The target is cingulin, from Streptococcus.

Target sequence: MQDKIDRINTEILKDQIALEDLEIDHQKKLKVLEEEYNLLEEDFYRIRTIFEQSAEAAHYDADYFNNPDGLATFYKALGDFSEAAETKFFEDRNQLTQKEEAILTDFSRKKGLLEEELNQKYYQRKRYFEEAES

Starting minibinder sequence: MTPKLEELVRRLREAGMKEEYVQLFATTVEAAAQFNARGGSPPSEPFMDQARKALKAMVDLFAGPDVLSEEEIEEALREALAEA

In silico complex, binder last:
């Protein structure tokens, strides 16, 4: 009877460690994902800033260029570029959102399986203790 | 900067392009490449096509229509993307 209790206690400890490791690994994945979101936003902000600076500079120096056709061509190309950057940004953000959903789903599944396994072992240990008392 | 971008910046200065615009050109090449490299995989071709066209229009306006070709700008963008 004590051998059964010793074995189940060892198995419980292994599961508790596995659950702790799962939580740690999950937090690491979330931290990596947060950094990916930050870099994406930083890169897009930099592009938006360049777009605004370029449009403002061209407007300020319009008389200096004295080139209304070139200016019109530039504004159109800049607008098309800005639109393409927005499209890319939202596509990339959507991929990160899908990655986040996958990370959360995988964690919830693995945690649920470990907790169920651990609960079954707690119940078995309780039965072993009850047997030893009788 | 990448070697191709350094070459183009030198040529833009030689053509008389104001330094403010030279820096906007260089910064745009680097920012576009970095944004495309760190985004979703693979790099977006539609985004790079529009970046090239905007840079060509910028050079045509700020320095003149025969100063840089679209092909040279694309080479600079591709080199920057590979380094990003």
């Amino acid at each position: 009877m004590q051998d059964k209790i010793d074995r189940i206690n060892t198995e419980i400890l292994k599961d508790q460690i596995a659950l702790e490791d799962l939580e740690i690994d999950h937090q690491k994945k979330l931290k990596v994902l947060e950094e990916e979101y930050n870099l994406l936003e930083e890169d897009f902000y930099r592009i938006r800033t360049i777009f605004e600076q370029s449009a403002e500079a061209a407007h300020y120096d319009a008389d200096y260029f004295n080139n209304p056709d070139g200016l019109a061509t530039f504004y159109k190309a800049l607008g098309d570029f800005s639109e393409a950057a927005e499209t890319k940004f939202f596509e990339d953000r959507n991929q990160l959102t899908q990655k986040e959903e996958a990370i959360l789903t995988d964690f919830s599944r693995k945690k649920g399986l470990l907790e169920e396994e651990l609960n079954q072992k707690y119940y078995q240990r309780k039965r072993y203790f009850e047997e030893a008392e009788s | 900067m990448t070697p191709k971008l350094e070459e183009l910046v030198r040529r833009l200065r030689e053509a008389g392009m104001k330094e403010e615009y030279v820096q906007l050109f260089a910064t745009t090449v680097e920012a576009a490449a970095q944004f495309n490299a760190r985004g979703g995989s693979p790099p977006s071709e539609p985004f790079m096509d529009q970046a090239r066209k905007a840079l060509k229009a910028m050079v045509d306006l700020f320095a003149g229509p025969d100063v840089l070709s679209e092909e040279e700008i694309e080479e600079a963008l591709r080199e920057a993307l590979a380094e990003a």

All structures, and all verdicts on whether a mutation helps binding, are computed rather than measured.

The first variant puts glutamine in place of the binder's Arg38, tyrosine in place of Phe47 and leucine in place of Phe62. Arg38 forms a salt bridge with target Asp43, Phe47 lies against target Phe81, Ala84, Ala85 and Lys88, and Phe62 meets target Ala58, Phe65 and Phe74. This mutant should bind less avidly than the starting design, which remains the incumbent, or best design so far. Tyr47 keeps the same neighbours, Leu62 touches target Tyr64 and Phe65, and Gln38 trades the salt bridge for a hydrogen bond. The lost charge pair or a partly buried tyrosine hydroxyl could be responsible.

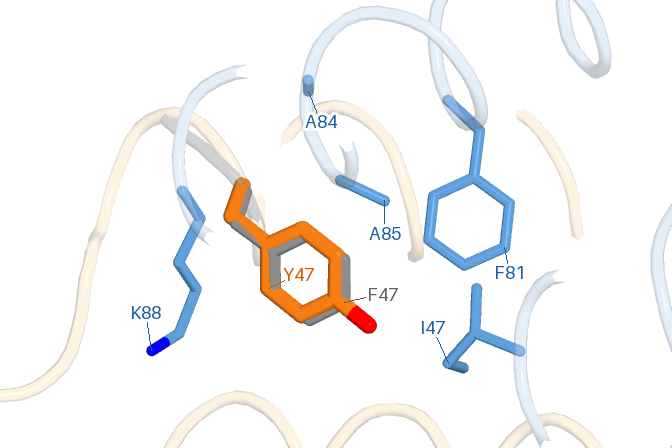
Tyrosine (orange) in place of Phe47 (gray), with target Ile47, Phe81, Ala84, Ala85 and Lys88 in blue. Throughout, dashed lines are the polar contacts of just the one model drawn; a bond that most other predictions lack is treated as absent in the text.

Next comes glutamine in place of Asn36, which rests against target Lys88, again with leucine in place of Phe62, the neighbour of target Ala58, Phe65 and Phe74. The predicted interaction benefits greatly, and this variant becomes the incumbent. Gln36 only grazes target Lys88, Leu62 keeps just target Phe65, and binder Arg38 gains target Leu40. These contacts do not explain so large a gain, and neither mutation can be credited alone.

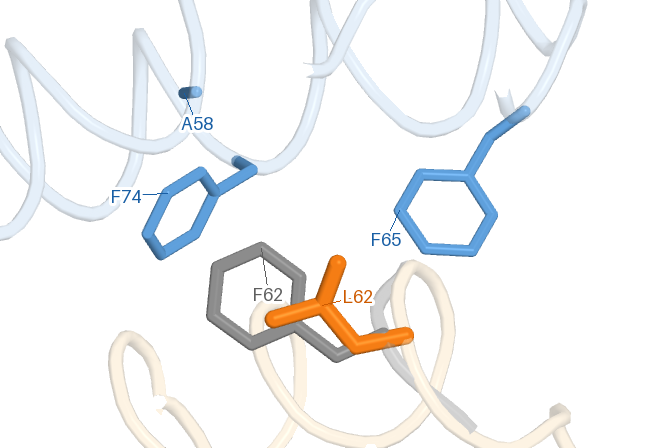
Leucine in place of Phe62, beside target Ala58, Phe65 and Phe74.

Alanine in place of Tyr21 is combined with histidine in place of Leu24 and lysine in place of Leu61. Tyr21 touches target Ala57 and Phe65 and hydrogen-bonds to Asp61, Leu24 meets target Ser54, and Leu61 covers target Asn67, Gly70, Leu71 and Phe74. If these mutations go ahead, the incumbent is expected to be much the better binder. His24 hydrogen-bonds to target Ser54, but Ala21 hardly reaches the target, Lys61 touches only target Phe65 and Gly70, and binder Lys18 loses its salt bridge. Stripping nonpolar cover from this end of the site probably outweighs the new bond.

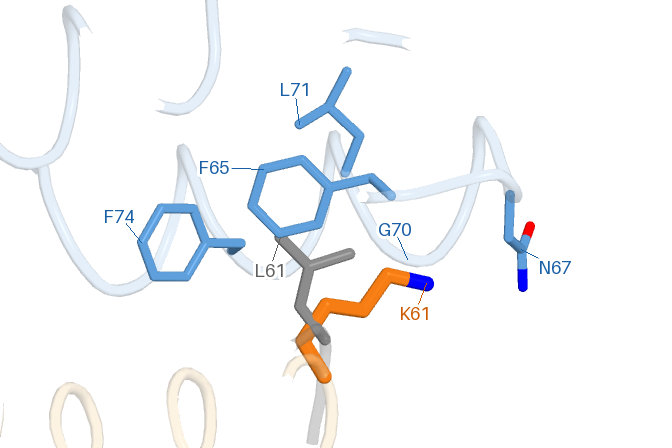
Lysine in place of Leu61, with target Phe65, Asn67, Gly70, Leu71 and Phe74.

Another variant has tryptophan in place of Tyr21, arginine in place of Gln34 and glutamate in place of Gln50. Tyr21 sits on target Ala57, Asp61 and Phe65, Gln34 brushes target Asp43 and Arg46, and Gln50 lies along target Asp80, Phe81 and Ala84. Its computed affinity is higher than the incumbent's, so all three mutations are carried forward. Trp21 retains the hydrogen bond to target Asp61 while spreading over Ser54, Ala57, Ala58, Phe65 and Phe74. Arg34 settles against target Asp43, though it and Glu50 each approach a like charge, target Arg46 and Asp80 respectively. The broader ring, which still offers a hydrogen-bond donor, is a plausible source of the gain, but is not tested alone.

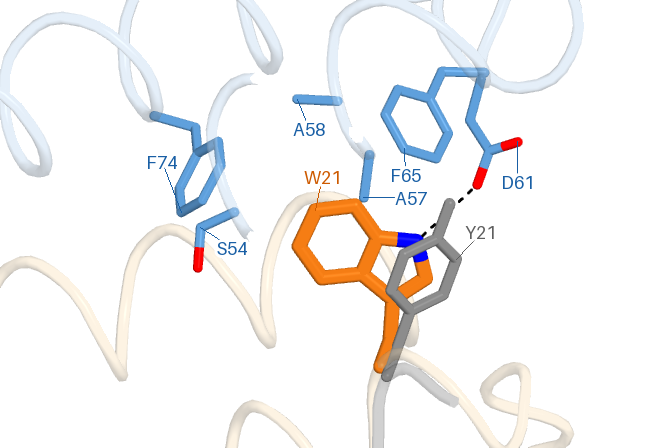
Tryptophan in place of Tyr21, among target Ser54, Ala57, Ala58, Asp61, Phe65 and Phe74.

Isoleucine now goes in place of Lys18, and tyrosine in place of both Glu20 and Glu50. Lys18 forms a salt bridge with target Asp61, while the glutamates sit near like charges, target Asp61 and Asp80 respectively. Modelling suggests essentially unchanged binding, and the incumbent stays. Ile18 skims target Tyr64, Tyr20 finds target Ala57, and Tyr50 keeps the glutamate's neighbours. Relief of charge repulsion may offset the missing salt bridge.

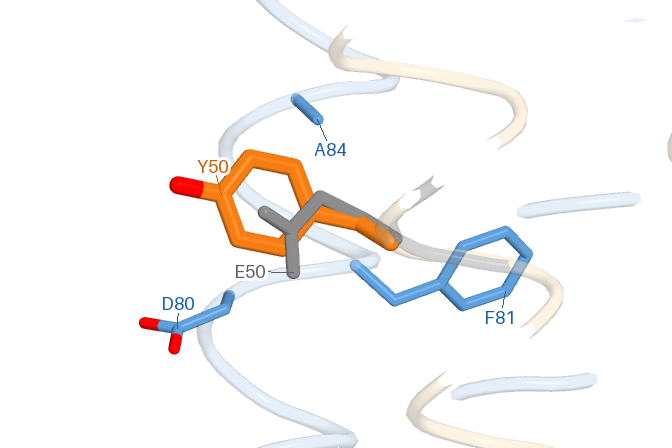
Tyrosine in place of Glu50, beside target Asp80, Phe81 and Ala84.

Aspartate in place of Thr27, which touches target Ile50, is paired with lysine in place of Arg52, which has no lasting target contact. The mutant should, by prediction, bind about as well as the incumbent, and is not kept. Asp27 still meets target Ile50, and Lys52 stays off the interface. Tolerance of a charge beside isoleucine suggests that binder position 27 is partly exposed to water.

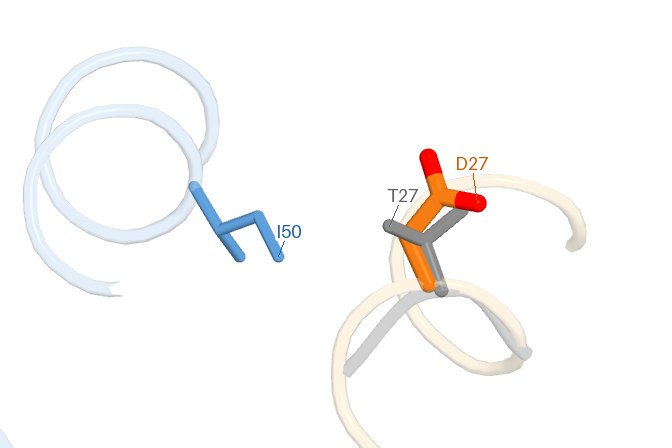
Aspartate in place of Thr27, next to target Ile50.

The following variant has alanine in place of both Leu8, in the binder's first helix and off the interface, and Thr27, the neighbour of target Ile50. The modelled interaction is largely unaffected, so the incumbent holds. Ala8 makes no steady contact, and Ala27 still reaches target Ile50. Apparently this contact needs neither threonine's hydroxyl nor its branching.

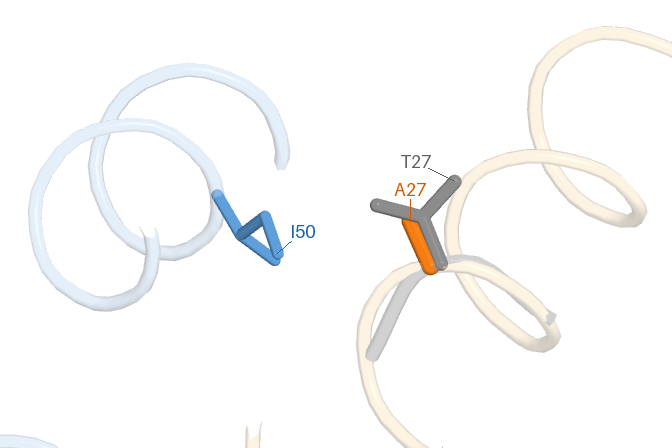
Alanine in place of Thr27, next to target Ile50.

Arginine in place of Lys18 comes with leucine in place of Ala31 and aspartate in place of Gln36. Lys18 pairs with target Asp61, Ala31 abuts target Arg46, and Gln36 grazes target Lys88. With these mutations made, the incumbent is predicted to remain the better binder. Arg18 preserves the salt bridge, Leu31 adds target Ile47 and Ile50, and Asp36 makes a backbone hydrogen bond with target Lys88, but binder Arg34 leaves target Asp43. Leucine may crowd a spot suited to a small residue: extra contacts need not mean a better fit.

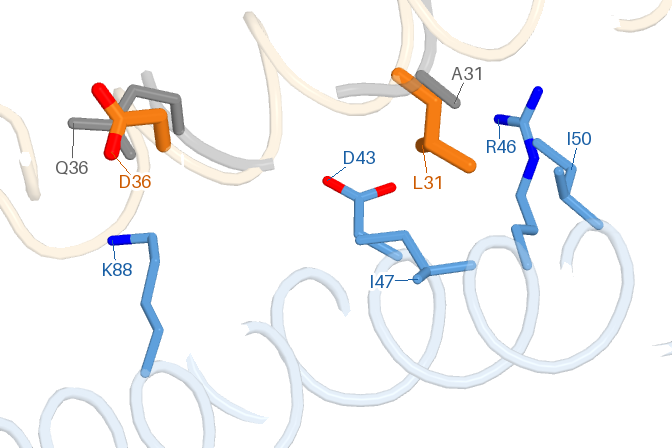
Leucine in place of Ala31 and aspartate in place of Gln36, with target Asp43, Arg46, Ile47, Ile50 and Lys88.

Next are valine in place of Leu24, glutamine in place of Glu50 and arginine in place of Ala54. Leu24 lightly touches target Gln53, Ser54 and Ala57, Glu50 lies along target Asp80, Phe81 and Ala84, and Ala54 nestles against target Ala77 and Phe81. The variant's affinity, as computed, is lower than the incumbent's. Val24 stays marginal and Gln50 keeps the same partners, while Arg54 touches target Leu78 and Phe81 and hydrogen-bonds to target Ser54. Binder Thr28 loses target Phe81. Fitting a long, charged side chain into this nonpolar stretch probably costs more than the bond returns.

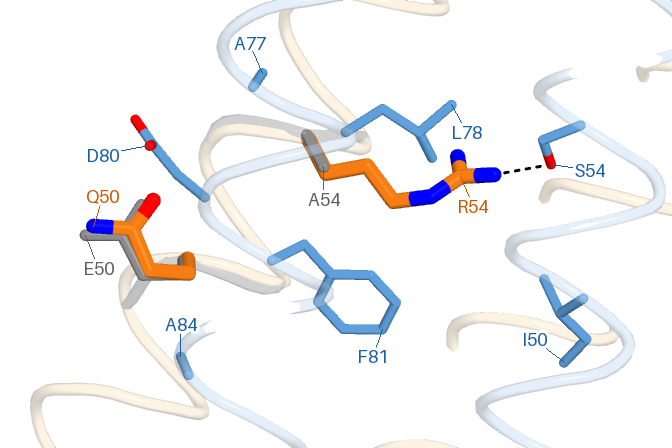
Arginine in place of Ala54 and glutamine in place of Glu50, with target Ser54, Ala77, Leu78, Asp80, Phe81 and Ala84.

Asparagine in place of Phe35 is tried with arginine in place of Gly39 and lysine in place of Glu50. Phe35 is surrounded by target Leu40, Asp43, Phe44, Ile47, Ala85, Lys88 and Phe89. Gly39, in a loop, has no steady partner, and Glu50 lies near target Asp80. The calculation suggests much poorer binding. Asn35 retains only target Asp43, losing a backbone hydrogen bond with target Lys88, while Arg39 reaches target Leu40 and Lys50 keeps its neighbours. A polar amide may suit this oily pocket badly, though replacing a flexible loop glycine could also hurt.

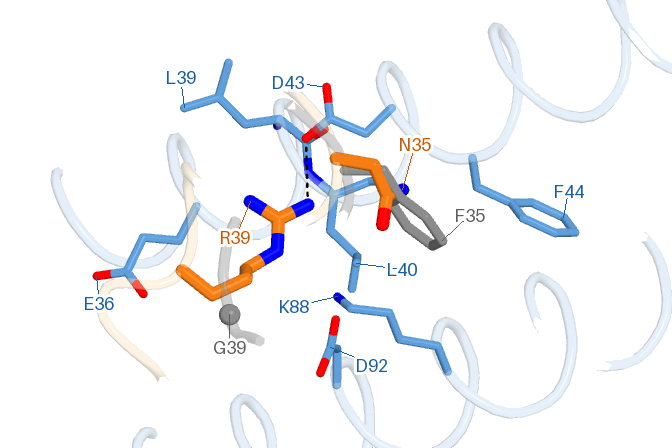
Asparagine in place of Phe35 and arginine in place of Gly39, near target Leu40, Asp43, Phe44 and Lys88.

Histidine in place of Trp21 and alanine in place of Phe47 alter two aromatic positions. Trp21 spans the target patch around Ala58, Phe65 and Phe74, and Phe47 covers target Phe81, Ala84, Ala85 and Lys88. This mutant is expected to bind far less avidly than the incumbent. His21 keeps only target Asp61, hydrogen bond included, and Ala47 only target Ala84. Lost nonpolar packing at either site or both is the likely cause, and a new hydrogen bond from binder Ser41 to target Asp92 does not appear to compensate.

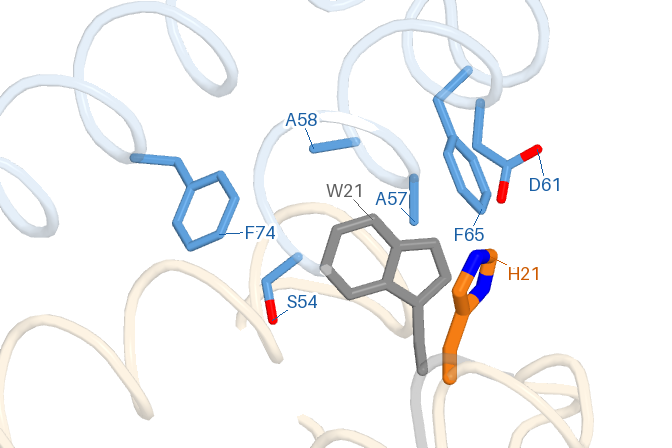
Histidine in place of Trp21, among target Ser54, Ala57, Ala58, Asp61, Phe65 and Phe74.

Another variant carries arginine in place of Phe35, glycine in place of Arg38 and glutamine in place of Glu50. Phe35 occupies the pocket by target Phe44 and Phe89, Arg38 touches target Leu39 and Leu40 and pairs with Asp43, and Glu50 adjoins target Asp80. The predicted interaction suffers badly. Arg35 forms a salt bridge with target Asp92, but loses both target phenylalanines and sits near the positive Lys88. Gly38 has only glancing contacts, and Gln50 packs as before. Charge at the pocket, the lost pairing with target Asp43 and glycine's tendency to loosen helices may all contribute.

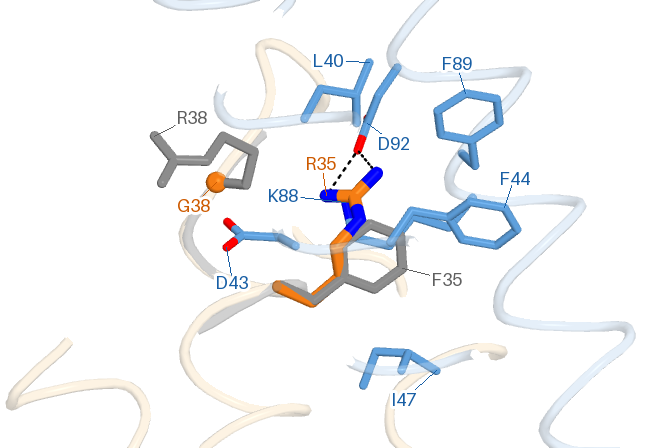
Arginine in place of Phe35 and glycine in place of Arg38, with target Leu40, Asp43, Phe44, Lys88, Phe89 and Asp92.

Glutamine in place of Arg38 returns, now with valine in place of Ala51 and phenylalanine in place of Leu61. Arg38 pairs with target Asp43, Ala51 faces target Phe81, and Leu61 fits among target Phe65, Asn67, Gly70, Leu71 and Phe74. Should these mutations go ahead, the incumbent is predicted to be the better binder by far. The variant cannot be placed reliably on the target, so its contacts are unknown. Overcrowding by the two enlarged side chains is one possibility.

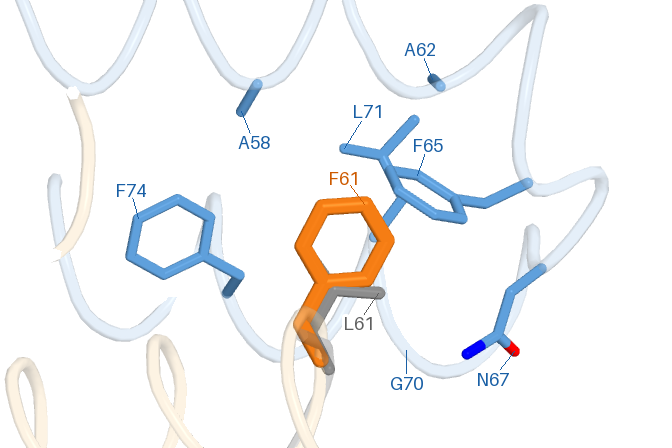
Phenylalanine in place of Leu61, with target Phe65, Asn67, Gly70, Leu71 and Phe74.

Lysine in place of Phe35 is joined by glutamate in place of Gln36 and methionine in place of Leu61. Phe35 fills its nonpolar pocket, Gln36 brushes target Lys88, and Leu61 sits by target Leu71 and Phe74. The variant's modelled affinity is much lower than the incumbent's. Glu36 gains a salt bridge with target Lys88 and Met61 keeps most of leucine's partners, but Lys35 holds only target Asp43, Ala85 and Lys88, and binder Trp21 loses target Phe65. A charge at position 35 is again a suspect, though not an isolated one.

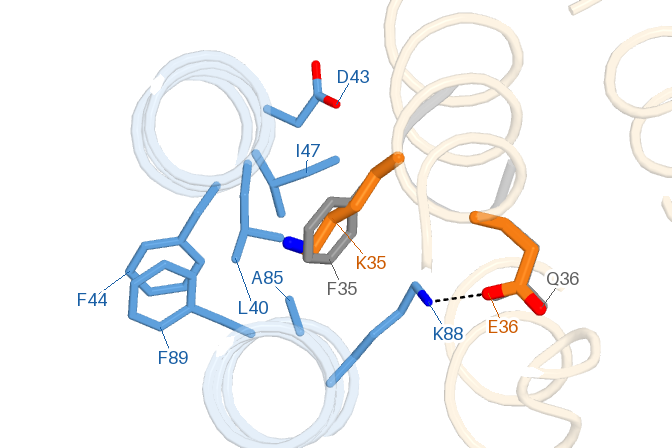
Lysine in place of Phe35 and glutamate in place of Gln36, with target Asp43, Phe44, Ala85, Lys88 and Phe89.

Alanine then goes in place of Phe35, with serine in place of both Ala54 and Leu62. Phe35 sits in the pocket by target Phe44, Ile47 and Phe89, Ala54 touches target Ala77 and Phe81, and Leu62 meets target Phe65. Modelling suggests about the same binding, and the incumbent is retained. Both serines preserve their contacts. Ala35 gives up the ring's packing but keeps the backbone hydrogen bond with target Lys88, which asparagine, arginine and lysine all lose. Those variants may therefore suffer from polarity, the missing bond or their companion mutations, more than from losing the ring. Closer contact of binder Lys18 with target Tyr64, and Leu24 with target Gln53 and Ser54, could also compensate here.

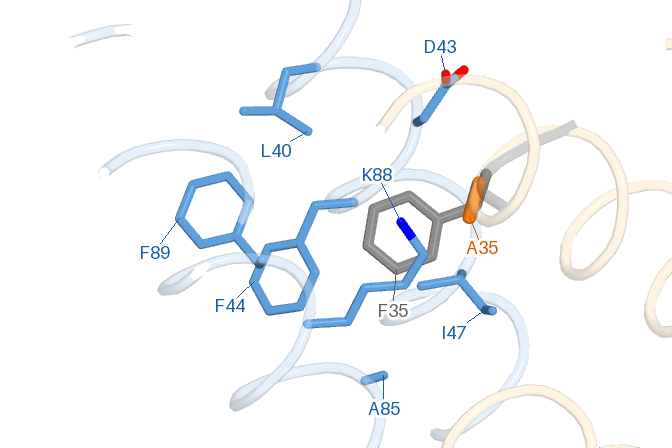
Alanine in place of Phe35, among target Leu40, Asp43, Phe44, Ile47, Ala85, Lys88 and Phe89.

Lysine in place of Phe47 is paired with glutamate in place of Ala51. Both original residues touch target Phe81, and Phe47 also covers target Ala84, Ala85 and Lys88. The mutant is predicted to bind far less avidly than the incumbent. No dependable bound arrangement emerges, but two charges would presumably be costly to bury against this largely nonpolar surface.

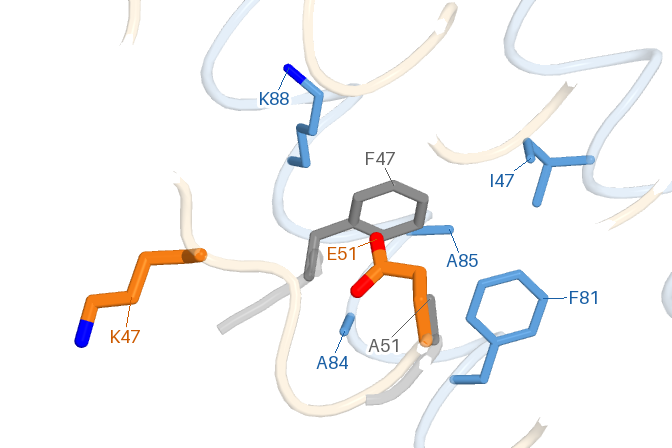
Lysine in place of Phe47 and glutamate in place of Ala51, laid onto the incumbent's pose beside target Ile47, Phe81, Ala84, Ala85 and Lys88.

The best design overall has tryptophan in place of Tyr21, arginine in place of Gln34, glutamine in place of Asn36, glutamate in place of Gln50 and leucine in place of Phe62. It is predicted to bind far better than the starting design, with a confidently modelled interface.

Final sequence: MTPKLEELVRRLREAGMKEEWVQLFATTVEAAARFQARGGSPPSEPFMDEARKALKAMVDLLAGPDVLSEEEIEEALREALAEA

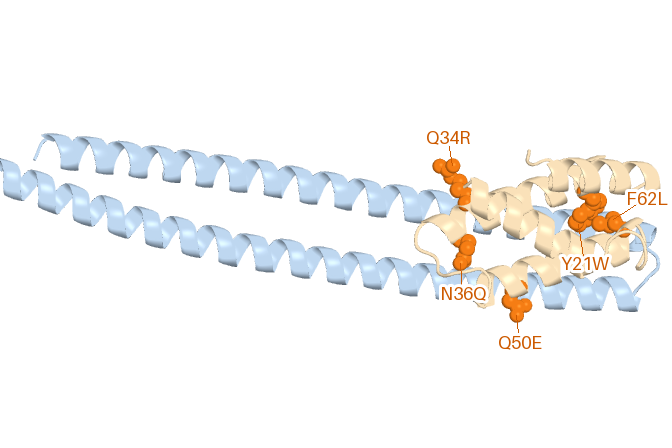
The whole final complex, with the target in pale blue, the binder in pale orange and side chains that differ from the start as orange spheres.

The predictions favor a binder whose second and third helices cover the target's nonpolar face, although every lesson here comes from combined mutations. They favor a broad aromatic at binder position 21 that can also hydrogen-bond to target Asp61, phenylalanine at 47 against target Phe81, leucine at 61 by target Leu71 and Phe74, and arginine at 38 paired with target Asp43. Binder position 35 does best with a nonpolar residue, large or small, and its backbone bond to target Lys88 intact. Small side chains seem preferred at binder positions 31, 51 and 54, whereas 18, 20, 27 and 50 look permissive and 62 needs no ring. The things to avoid are polar or charged residues at 35, charges at 47, 51, 54 or 61, added bulk where the helices pack closely, and trading broad nonpolar contact for an isolated hydrogen bond or salt bridge.